User: How does an antibody grip a surface where small nonpolar side chains lie among charged ones that are costly to take out of water? The target is the divalent-cation tolerance protein CutA.

Target sequence: MHSEQLLCVSTTLDSQVAARAIAKNLVEVGQAACVQVIGPIESVYRWQGKMEQAEEWLCIAKTDRAHFAALKDIILKHHPYDEPEVIATEIVAGSDGYLSWLGKQLT

Starting antibody Fv: VH: QITLKESGPTLVKPTQTLTLTCTFSGFSLGIDLISLSWIRQPPGKALEWLALIYVSEFTDNNPSLKSRLTVTKDTSKNQVVLTMTNMDPVDTATYYCARVRFIGTLDYWGQGTLVTVSS VL: DIQMTQSPSSLSTSVGDRVTITCRASQGINKYLAWYQQKPGKAPKLLIYEASKLESGVASRFSGSGSGTDFTFTISSLQPEDVATYFCQQMHGFPLTFGQGTKLEIK

Backbone model:
């Protein structure tokens, strides 16, 4: 059964080339309606006991619950990080035309 | 066995349009984020990246040549086509196509084809 | 554009010697760097990816190290078949760019 709950899924990469490749692939295979690539961004976090600061590219994919597992698997299979960010937030509202378009792009 | 082979004219006159075809086998575009790139090497000089094409025909082109480059594909023939307009003697180079692994690594290259641009 | 500068431009050493070639990026590229070997009249061959990872089927005498802006390629014991031009390539950002190459000869 397909879910029509719409999602924003985010992941970050430390290369512009990798971010564009993931973004275009997810749209090409129909697992995302669009992917916005934002960067460079500055990320601050703690890793293995050390404060880290890094330049990254943020990918925001528009998809739905039915496609999330496939989308996540593509990202995780190819992501260069040991523990990549792959998280989803629900799209709780939007303009009717856009939400309809979003759902129609997913295959 | 992964192979790529470039084909097309080896001599082009200035102002003409170059069309090169990359015929590949042993892999599919898009599977495992595999894509294809065109690269050139002028005699005795550094390699220059020209373009990258994804399975959907989205491309990333070198900005210095963007208005002159078109990359298209024919999936029924396992072919990618480079078109480069307004050729000039400075465009004389060996032209390669290469398989692109995710993150931009060029893991298999064609043998290359020398294109000479002269009157 | 990210410029890649190699040193030295040419090198002549003896069989069995340790060879070191460096590559410097004009800005941080993390580990998004590859090393290629190009023999005369032949297409380039991938040796090292992600700065330090040995490509399958490549001899263990080849190695790479570095991150950020400064990278090193090493041949631990030069063999006659290693006569070639070696060059680095960054894939951190577009356009993809290459070092000018280092011509390696045996004296």
């Amino acid at each position: 059964m397909h879910s029509e709950q719409l999602l924003c899924v985010s992941t970050t990469l430390d290369s512009q080339v990798a971010a564009r490749a993931i973004a275009k692939n997810l749209v090409e295979v129909g697992q995302a309606a669009c992917v916005q690539v934002i960067g460079p961004i500055e990320s601050v976090y703690r890793w293995q006991g050390k404060m880290e600061q890094a330049e990254e590219w943020l990918c925001i994919a528009k998809t739905d619950r039915a496609h999330f597992a496939a989308l996540k698997d593509i990202i995780l299979k190819h992501h260069p990080y040991d523990e990549p960010e792959v998280i989803a937030t629900e799209i709780v509202a939007g303009s009717d035309g856009y939400l309809s378009w979003l759902g129609k792009q997913l295959t | 066995q992964i192979t790529l082979k470039e084909s097309g004219p080896t001599l082009v006159k200035p102002t003409q349009t170059l069309t090169l075809t990359c015929t590949f086998s042993g892999f599919s575009l898009g599977i495992d984020l595999i894509s294809l790139s065109w690269i050139r090497q002028p005699p005795g000089k550094a390699l220059e990246w020209l373009a990258l094409i994804y399975v959907s025909e989205f491309t990333d082109n070198n900005p210095s040549l963007k208005s002159r480059l078109t990359v298209t594909k024919d999936t029924s023939k396992n072919q990618v086509v480079l078109t480069m307009t307004n050729m000039d003697p400075v465009d004389t180079a060996t032209y390669y196509c290469a398989r692109v692994r995710f993150i931009g690594t060029l893991d298999y290259w064609g043998q290359g084809t020398l294109v000479t641009v002269s009157s | 554009d990210i410029q890649m500068t190699q040193s030295p431009s040419s090198l002549s050493t003896s069989v069995g010697d340790r060879v070191t070639i460096t590559c410097r990026a004009s800005q941080g590229i993390n580990k998004y760097l590859a090393w290629y070997q190009q023999k005369p009249g032949k297409a380039p061959k991938l040796l090292i990816y992600e700065a330090s990872k040995l490509e399958s089927g490549v001899a263990s005498r080849f190695s790479g190290s570095g991150s950020g802006t400064d990278f090193t390629f090493t041949i631990s014991s030069l063999q006659p078949e290693d006569v070639a031009t070696y060059f680095c390539q960054q894939m951190h950002g577009f356009p993809l760019t290459f070092g000018q190459g280092t011509k390696l000869e045996i004296k």

Expert: It has to cover the nonpolar patches while leaving the charges paired or hydrated. Both the structures and the effects of each swap here are computed predictions, with nothing measured in a lab. Binder residues carry HC or LC for the heavy or light chain, and unprefixed residues are the target's. Numbering runs sequentially along each chain.

User: LC H92 in CDR-L3 rests against S15 and W57 and hydrogen-bonds along the stretch from D14 to V17. What does LC H92->L do?

Expert: Predicted binding is essentially unchanged, so the start stays. Leucine gives up D14 and S15 but keeps W57 and the backbone bonds to Q16 and V17, which may be the contacts that matter more.

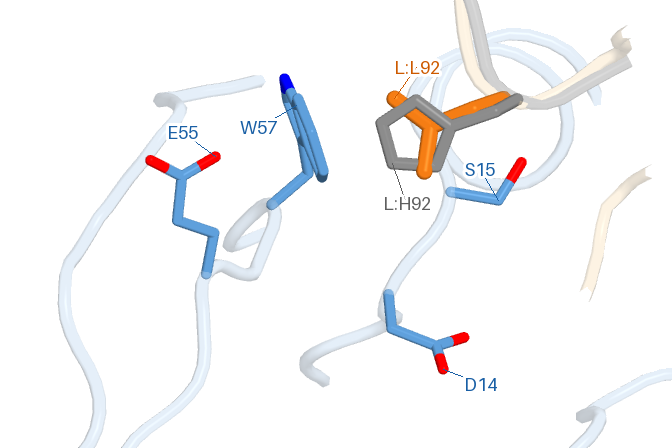
LC H92->L, with the old side chain gray, the new one orange, and target D14, S15, E55 and W57 blue. Only one of the repeated predictions is pictured each time, with dashes for its possible hydrogen bonds; the discussion ignores those that don't recur across predictions.

User: HC D60 in CDR-H2 forms salt bridges with R20 and K24. What about HC D60->W?

Expert: Predicted affinity decreases, and the swap is dropped. Tryptophan lies against R20, but the salt bridges go, as does the HC T59 backbone bond to K24. A neutral ring probably cannot replace the charge pairing.

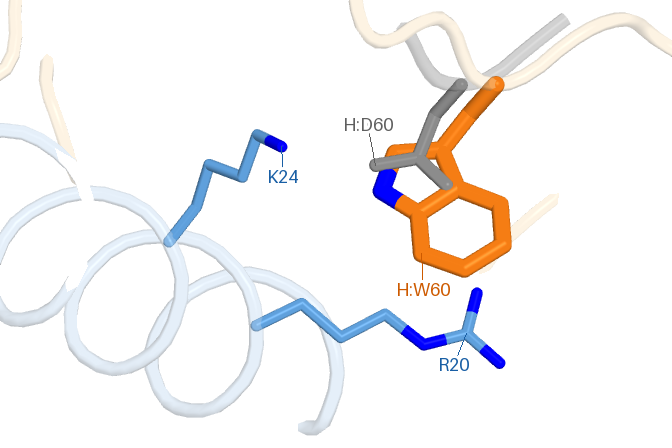
HC D60->W beside target R20 and K24.

User: The HC G30 backbone bonds to N25, while LC F94 covers Q16, V17 and R20. How do HC G30->E and LC F94->Y fare together?

Expert: They reduce predicted binding, and neither is kept. Glutamate finds no lasting partner, tyrosine loses Q16, and the salt bridge from HC D32 to K77 opens. The added polar groups may shift the fit, though either swap could be responsible.

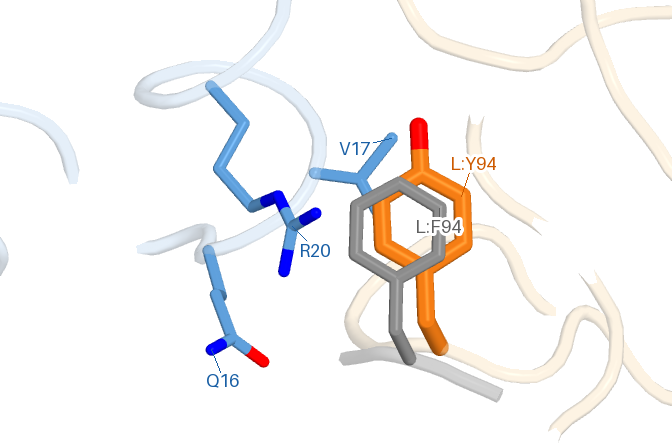
LC F94->Y with target Q16, V17 and R20.

User: HC Y54 leans on A21 and K24. Suppose HC Y54->T comes with HC G30->S, at the N25 contact?

Expert: Predicted affinity holds about level, so the start remains. Threonine trades the ring's packing for a hydrogen bond to E28. Serine makes no stable contact, but the HC I31 backbone picks up N25, so gains may offset losses.

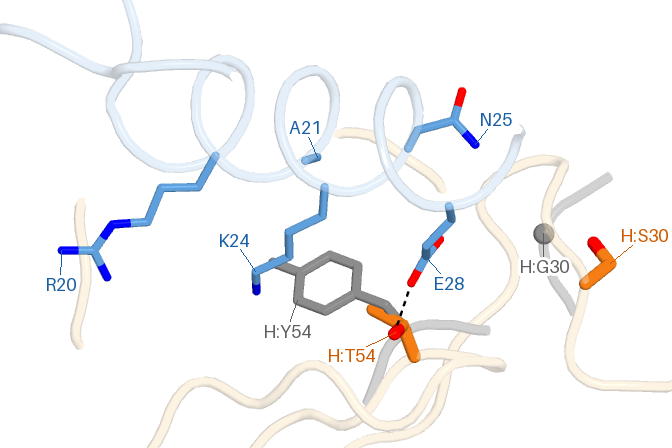
HC Y54->T and HC G30->S near target A21, K24, N25 and E28.

User: HC I103 in CDR-H3 only grazes V17 and A18, and LC H92 sits on S15 and W57. What follows from HC I103->M with LC H92->R?

Expert: Predicted binding is improved, making this the best design so far. The longer, flexible methionine settles on A18 and P80, while arginine keeps histidine's contacts and adds a bond to the E55 backbone. Extra reach plausibly helps, but the credit cannot be divided.

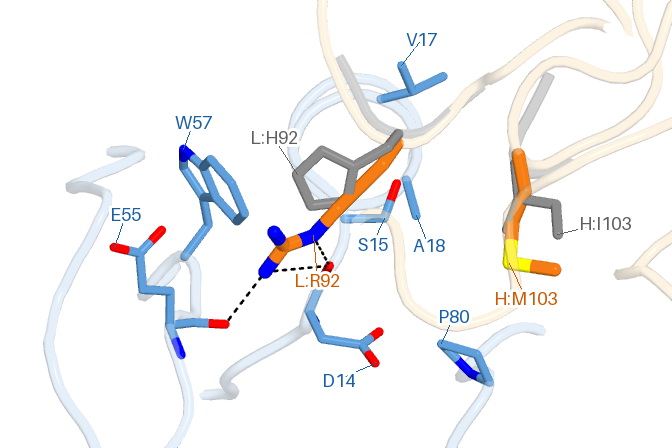
LC H92->R and HC I103->M among target S15, A18, E55, W57 and P80.

User: HC F58 in CDR-H2 lies against K24. What happens with HC F58->L?

Expert: Predicted affinity increases, and leucine is carried forward. It touches the same lysine, while LC R92 loses its hold on S15. These contacts do not explain the gain.

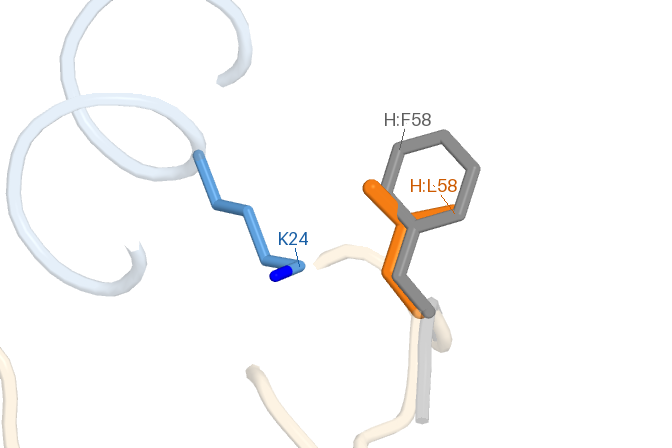
HC F58->L next to target K24.

User: HC L33 and HC F102 share A21, I22 and H78, with the leucine also on N25 and the ring on A18. What about HC L33->H plus HC F102->Y?

Expert: This step leaves predicted binding about the same and is set aside. Histidine disengages, but tyrosine covers A21, I22 and H78 and hydrogen-bonds to N25, perhaps compensating.

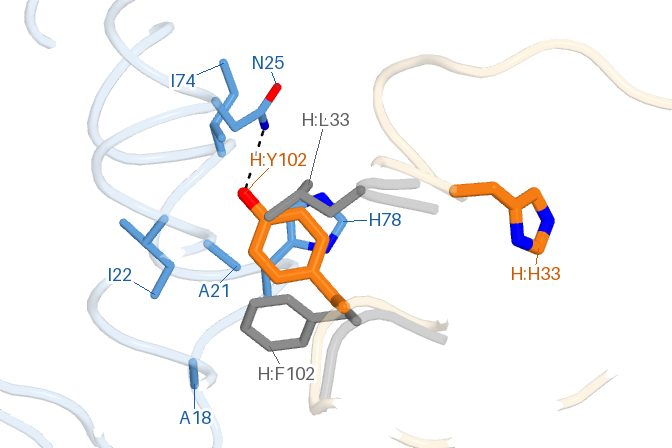
HC F102->Y and HC L33->H around target A21, I22, N25 and H78.

User: And LC F94->V, replacing the ring that spans Q16, V17 and R20?

Expert: Predicted binding is reduced, so phenylalanine stays. Valine retains only the backbone bond to Q16 and seems too short to cover the patch. Tyrosine also lost Q16 earlier, which suggests a preference for a large, fully nonpolar side chain.

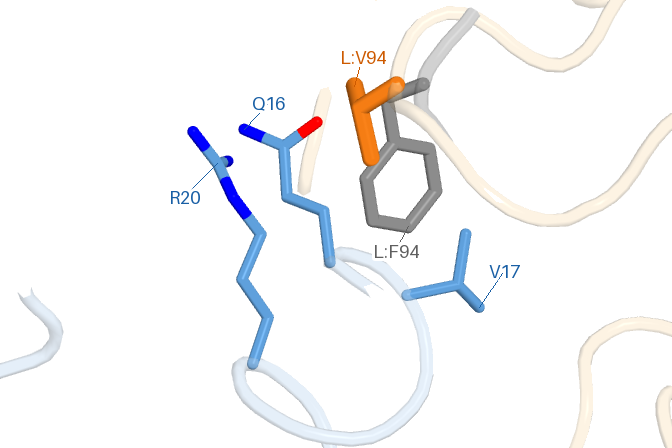
LC F94->V facing target Q16, V17 and R20.

User: HC L58 touches K24, and HC M103 touches A18 and P80. How does HC L58->D with HC M103->G compare?

Expert: There is little change in predicted affinity, and neither is adopted. Aspartate forms a salt bridge with K24, while glycine merely brushes V17. The new charge pair may balance the lost packing, or methionine may contribute little.

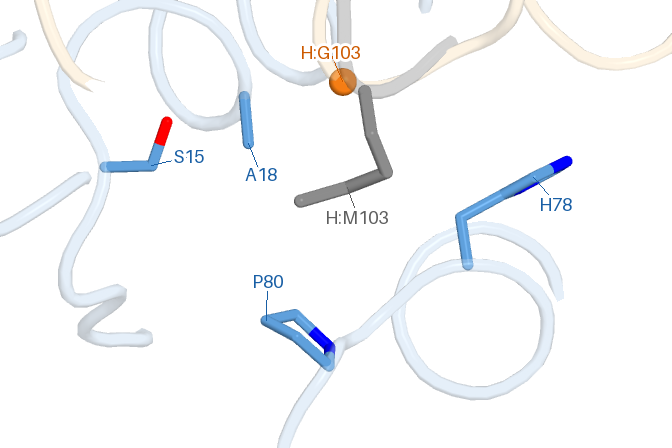
HC M103->G with target A18, H78 and P80.

User: What if HC M103->Y replaces that methionine on A18 and P80, alongside LC K31->M, where the lysine hardly reaches P80?

Expert: Predicted binding is roughly unchanged, and the best design so far stands. Tyrosine spreads over V17, A18, A21 and H78 and bonds to the H78 backbone, while LC M31 has no steady partner. HC F102 loses A21, so the rings may partly compete for one surface.

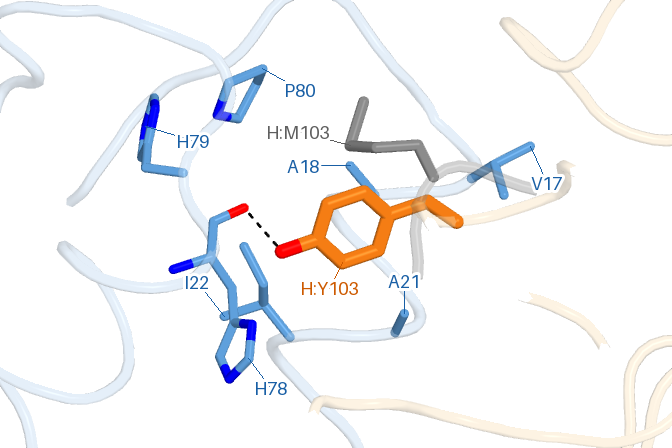
HC M103->Y among target V17, A18, A21, H78 and P80.

User: HC V55 contacts E28. LC R92 pairs with E55, rests on W57 and bonds to the backbones of D14, Q16 and V17. What do HC V55->G and LC R92->Y give?

Expert: Together they increase predicted affinity, and both are kept. Tyrosine lies on S15 and W57, hydrogen-bonds to E55 and preserves the bonds to Q16 and V17. Glycine scarcely meets E28, but the backbones of HC S56 and HC E57 now bond to it, possibly because the loop bends more freely. Either swap could supply the gain.

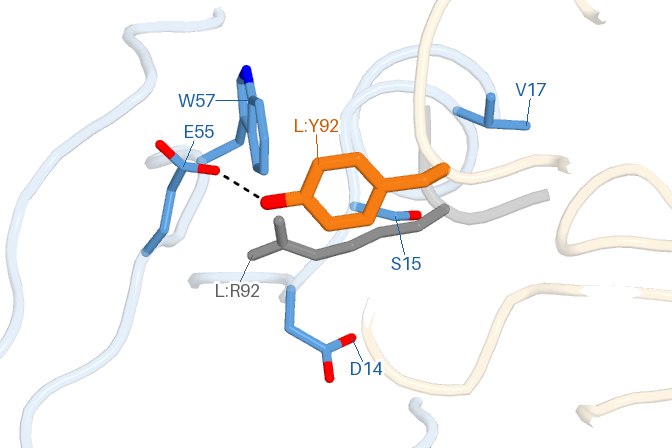
LC R92->Y with target S15, V17, E55 and W57.

User: HC T59 bonds to K24 through its backbone, and HC G104 just skims V17. What about HC T59->F with HC G104->L?

Expert: Predicted affinity decreases sharply, and the pair is discarded. The K24 bond survives, and both HC L104 and LC L96 now press on V17, so the contacts do not account for the drop. Crowding or loop strain after losing glycine is one possibility.

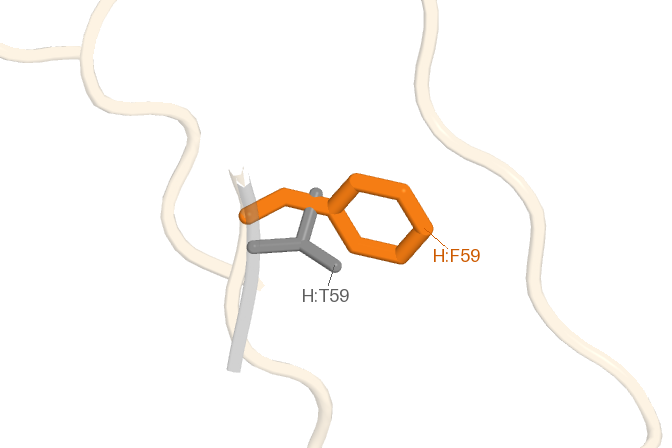
HC T59->F, with no target residue close enough to be drawn.

User: HC L58 now touches K24 and E28, with a backbone bond to E28. What does the reversal HC L58->F do here?

Expert: It leaves predicted binding about unchanged, so leucine remains. Phenylalanine covers K24, V27 and E28 without the backbone bond. Leucine's earlier advantage apparently depends on its surroundings, which now include HC G55.

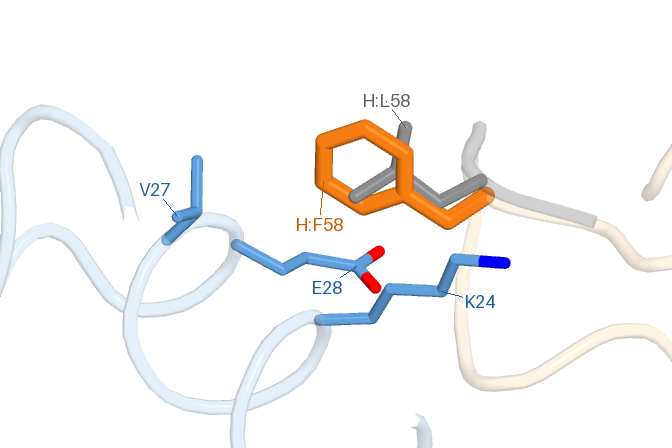
HC L58->F beside target K24, V27 and E28.

User: The HC S56 backbone bonds to E28, and HC D60 pairs with R20 and K24. How about HC S56->K with HC D60->W?

Expert: Predicted binding is greatly reduced, and both are dropped. Neither new residue makes much contact, and the backbone bonds from HC S56 through HC T59 vanish with the salt bridges. Tryptophan was already unfavorable alone, so it probably contributes, while lysine may further unsettle the loop.

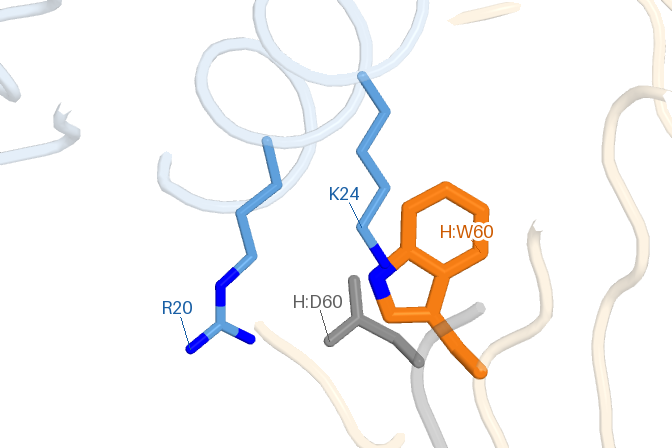
HC D60->W near target R20 and K24.

User: LC Y32 in CDR-L1 covers D14 and S15 and hydrogen-bonds to D14, while HC M103 meets A18 and P80. What comes of LC Y32->I with HC M103->I?

Expert: Predicted affinity decreases, so neither goes forward. LC I32 keeps the packing but has no hydroxyl for D14, and HC I103 only grazes V17 and A18. Methionine was replaceable in other pairings, which hints at the lost hydrogen bond, though a branched isoleucine could also fit CDR-H3 poorly.

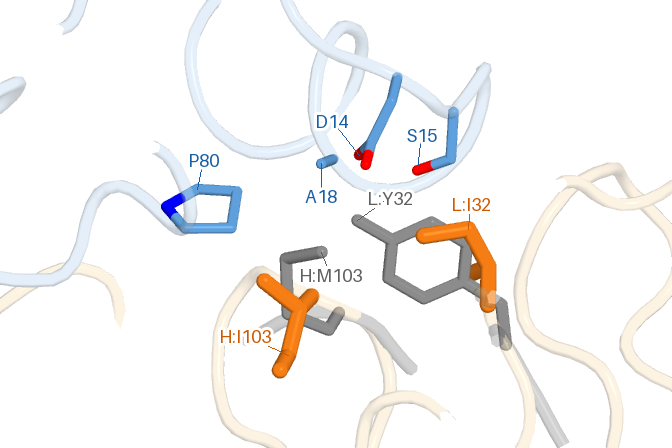
LC Y32->I and HC M103->I with target D14, S15, A18 and P80.

User: LC Y92 engages S15, E55 and W57, and HC L58 lies on K24 and E28. What about LC Y92->D with HC L58->F?

Expert: This step reduces predicted binding and is not kept. Phenylalanine adds V27, while aspartate retains only the backbone bond to Q16. Since HC L58->F alone was neutral, aspartate is the likely cause: it abandons W57 and may be repelled by D14 and E55.

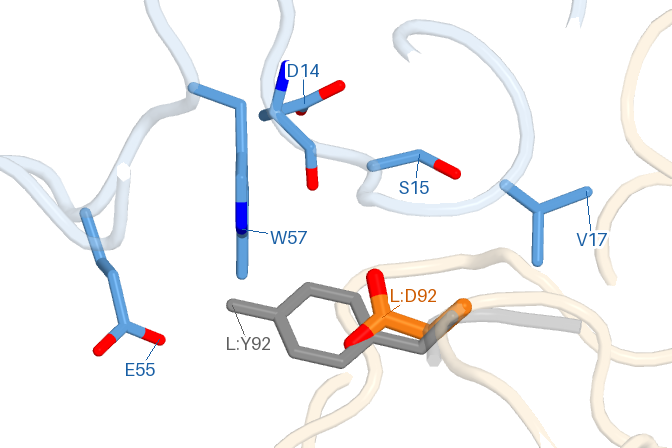
LC Y92->D near target D14, S15, E55 and W57.

User: HC F102 sits against A18, A21, I22 and H78. What does HC F102->E do?

Expert: Predicted binding is about unchanged, and phenylalanine stays. Glutamate makes no lasting contact, so the contacts leave this result unexplained. The ring may contribute less than its packing suggests.

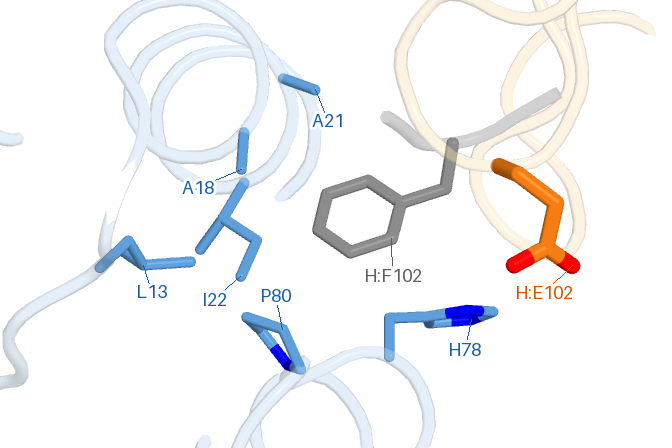
HC F102->E with target A18, A21, I22 and H78.

User: Which design is best overall?

Expert: It carries HC V55->G, HC F58->L, HC I103->M and LC H92->Y. Its predicted binding is greatly improved over the start, and its interface is modelled with confidence.

Final design: VH: QITLKESGPTLVKPTQTLTLTCTFSGFSLGIDLISLSWIRQPPGKALEWLALIYGSELTDNNPSLKSRLTVTKDTSKNQVVLTMTNMDPVDTATYYCARVRFMGTLDYWGQGTLVTVSS VL: DIQMTQSPSSLSTSVGDRVTITCRASQGINKYLAWYQQKPGKAPKLLIYEASKLESGVASRFSGSGSGTDFTFTISSLQPEDVATYFCQQMYGFPLTFGQGTKLEIK

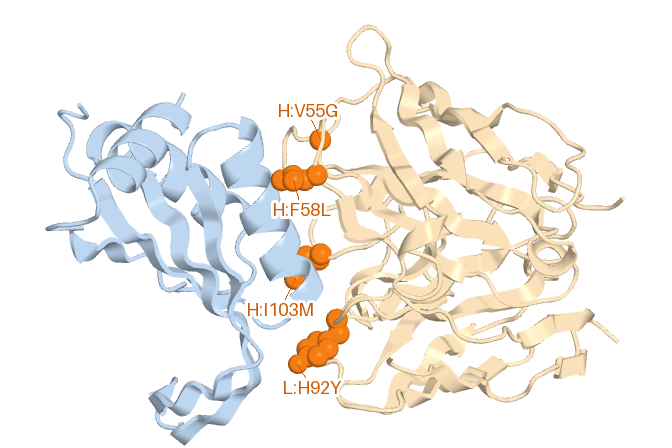
The whole final complex, with the target pale blue, the binder pale orange and the side chains that differ from the start as orange spheres.

User: What does this target want from a binder?

Expert: The predictions favor an acid, HC D60, facing R20 and K24, and a nonpolar ring, LC F94, across Q16, V17 and R20. Single swaps support both. At LC position 92 they favor a side chain large enough to reach W57, with tyrosine also bonding to E55. Paired swaps give weaker support to a hydrogen-bond donor for D14, as in LC Y32, and to HC G55 in a loop whose backbone engages E28.

There is more latitude at HC positions 58, 102 and 103, where the best design has leucine, phenylalanine and methionine but quite different residues can leave predicted binding level. The predictions argue against trading HC D60 for a bulky neutral ring, shrinking LC F94, placing an acid at LC position 92, or enlarging HC T59 and HC G104 together.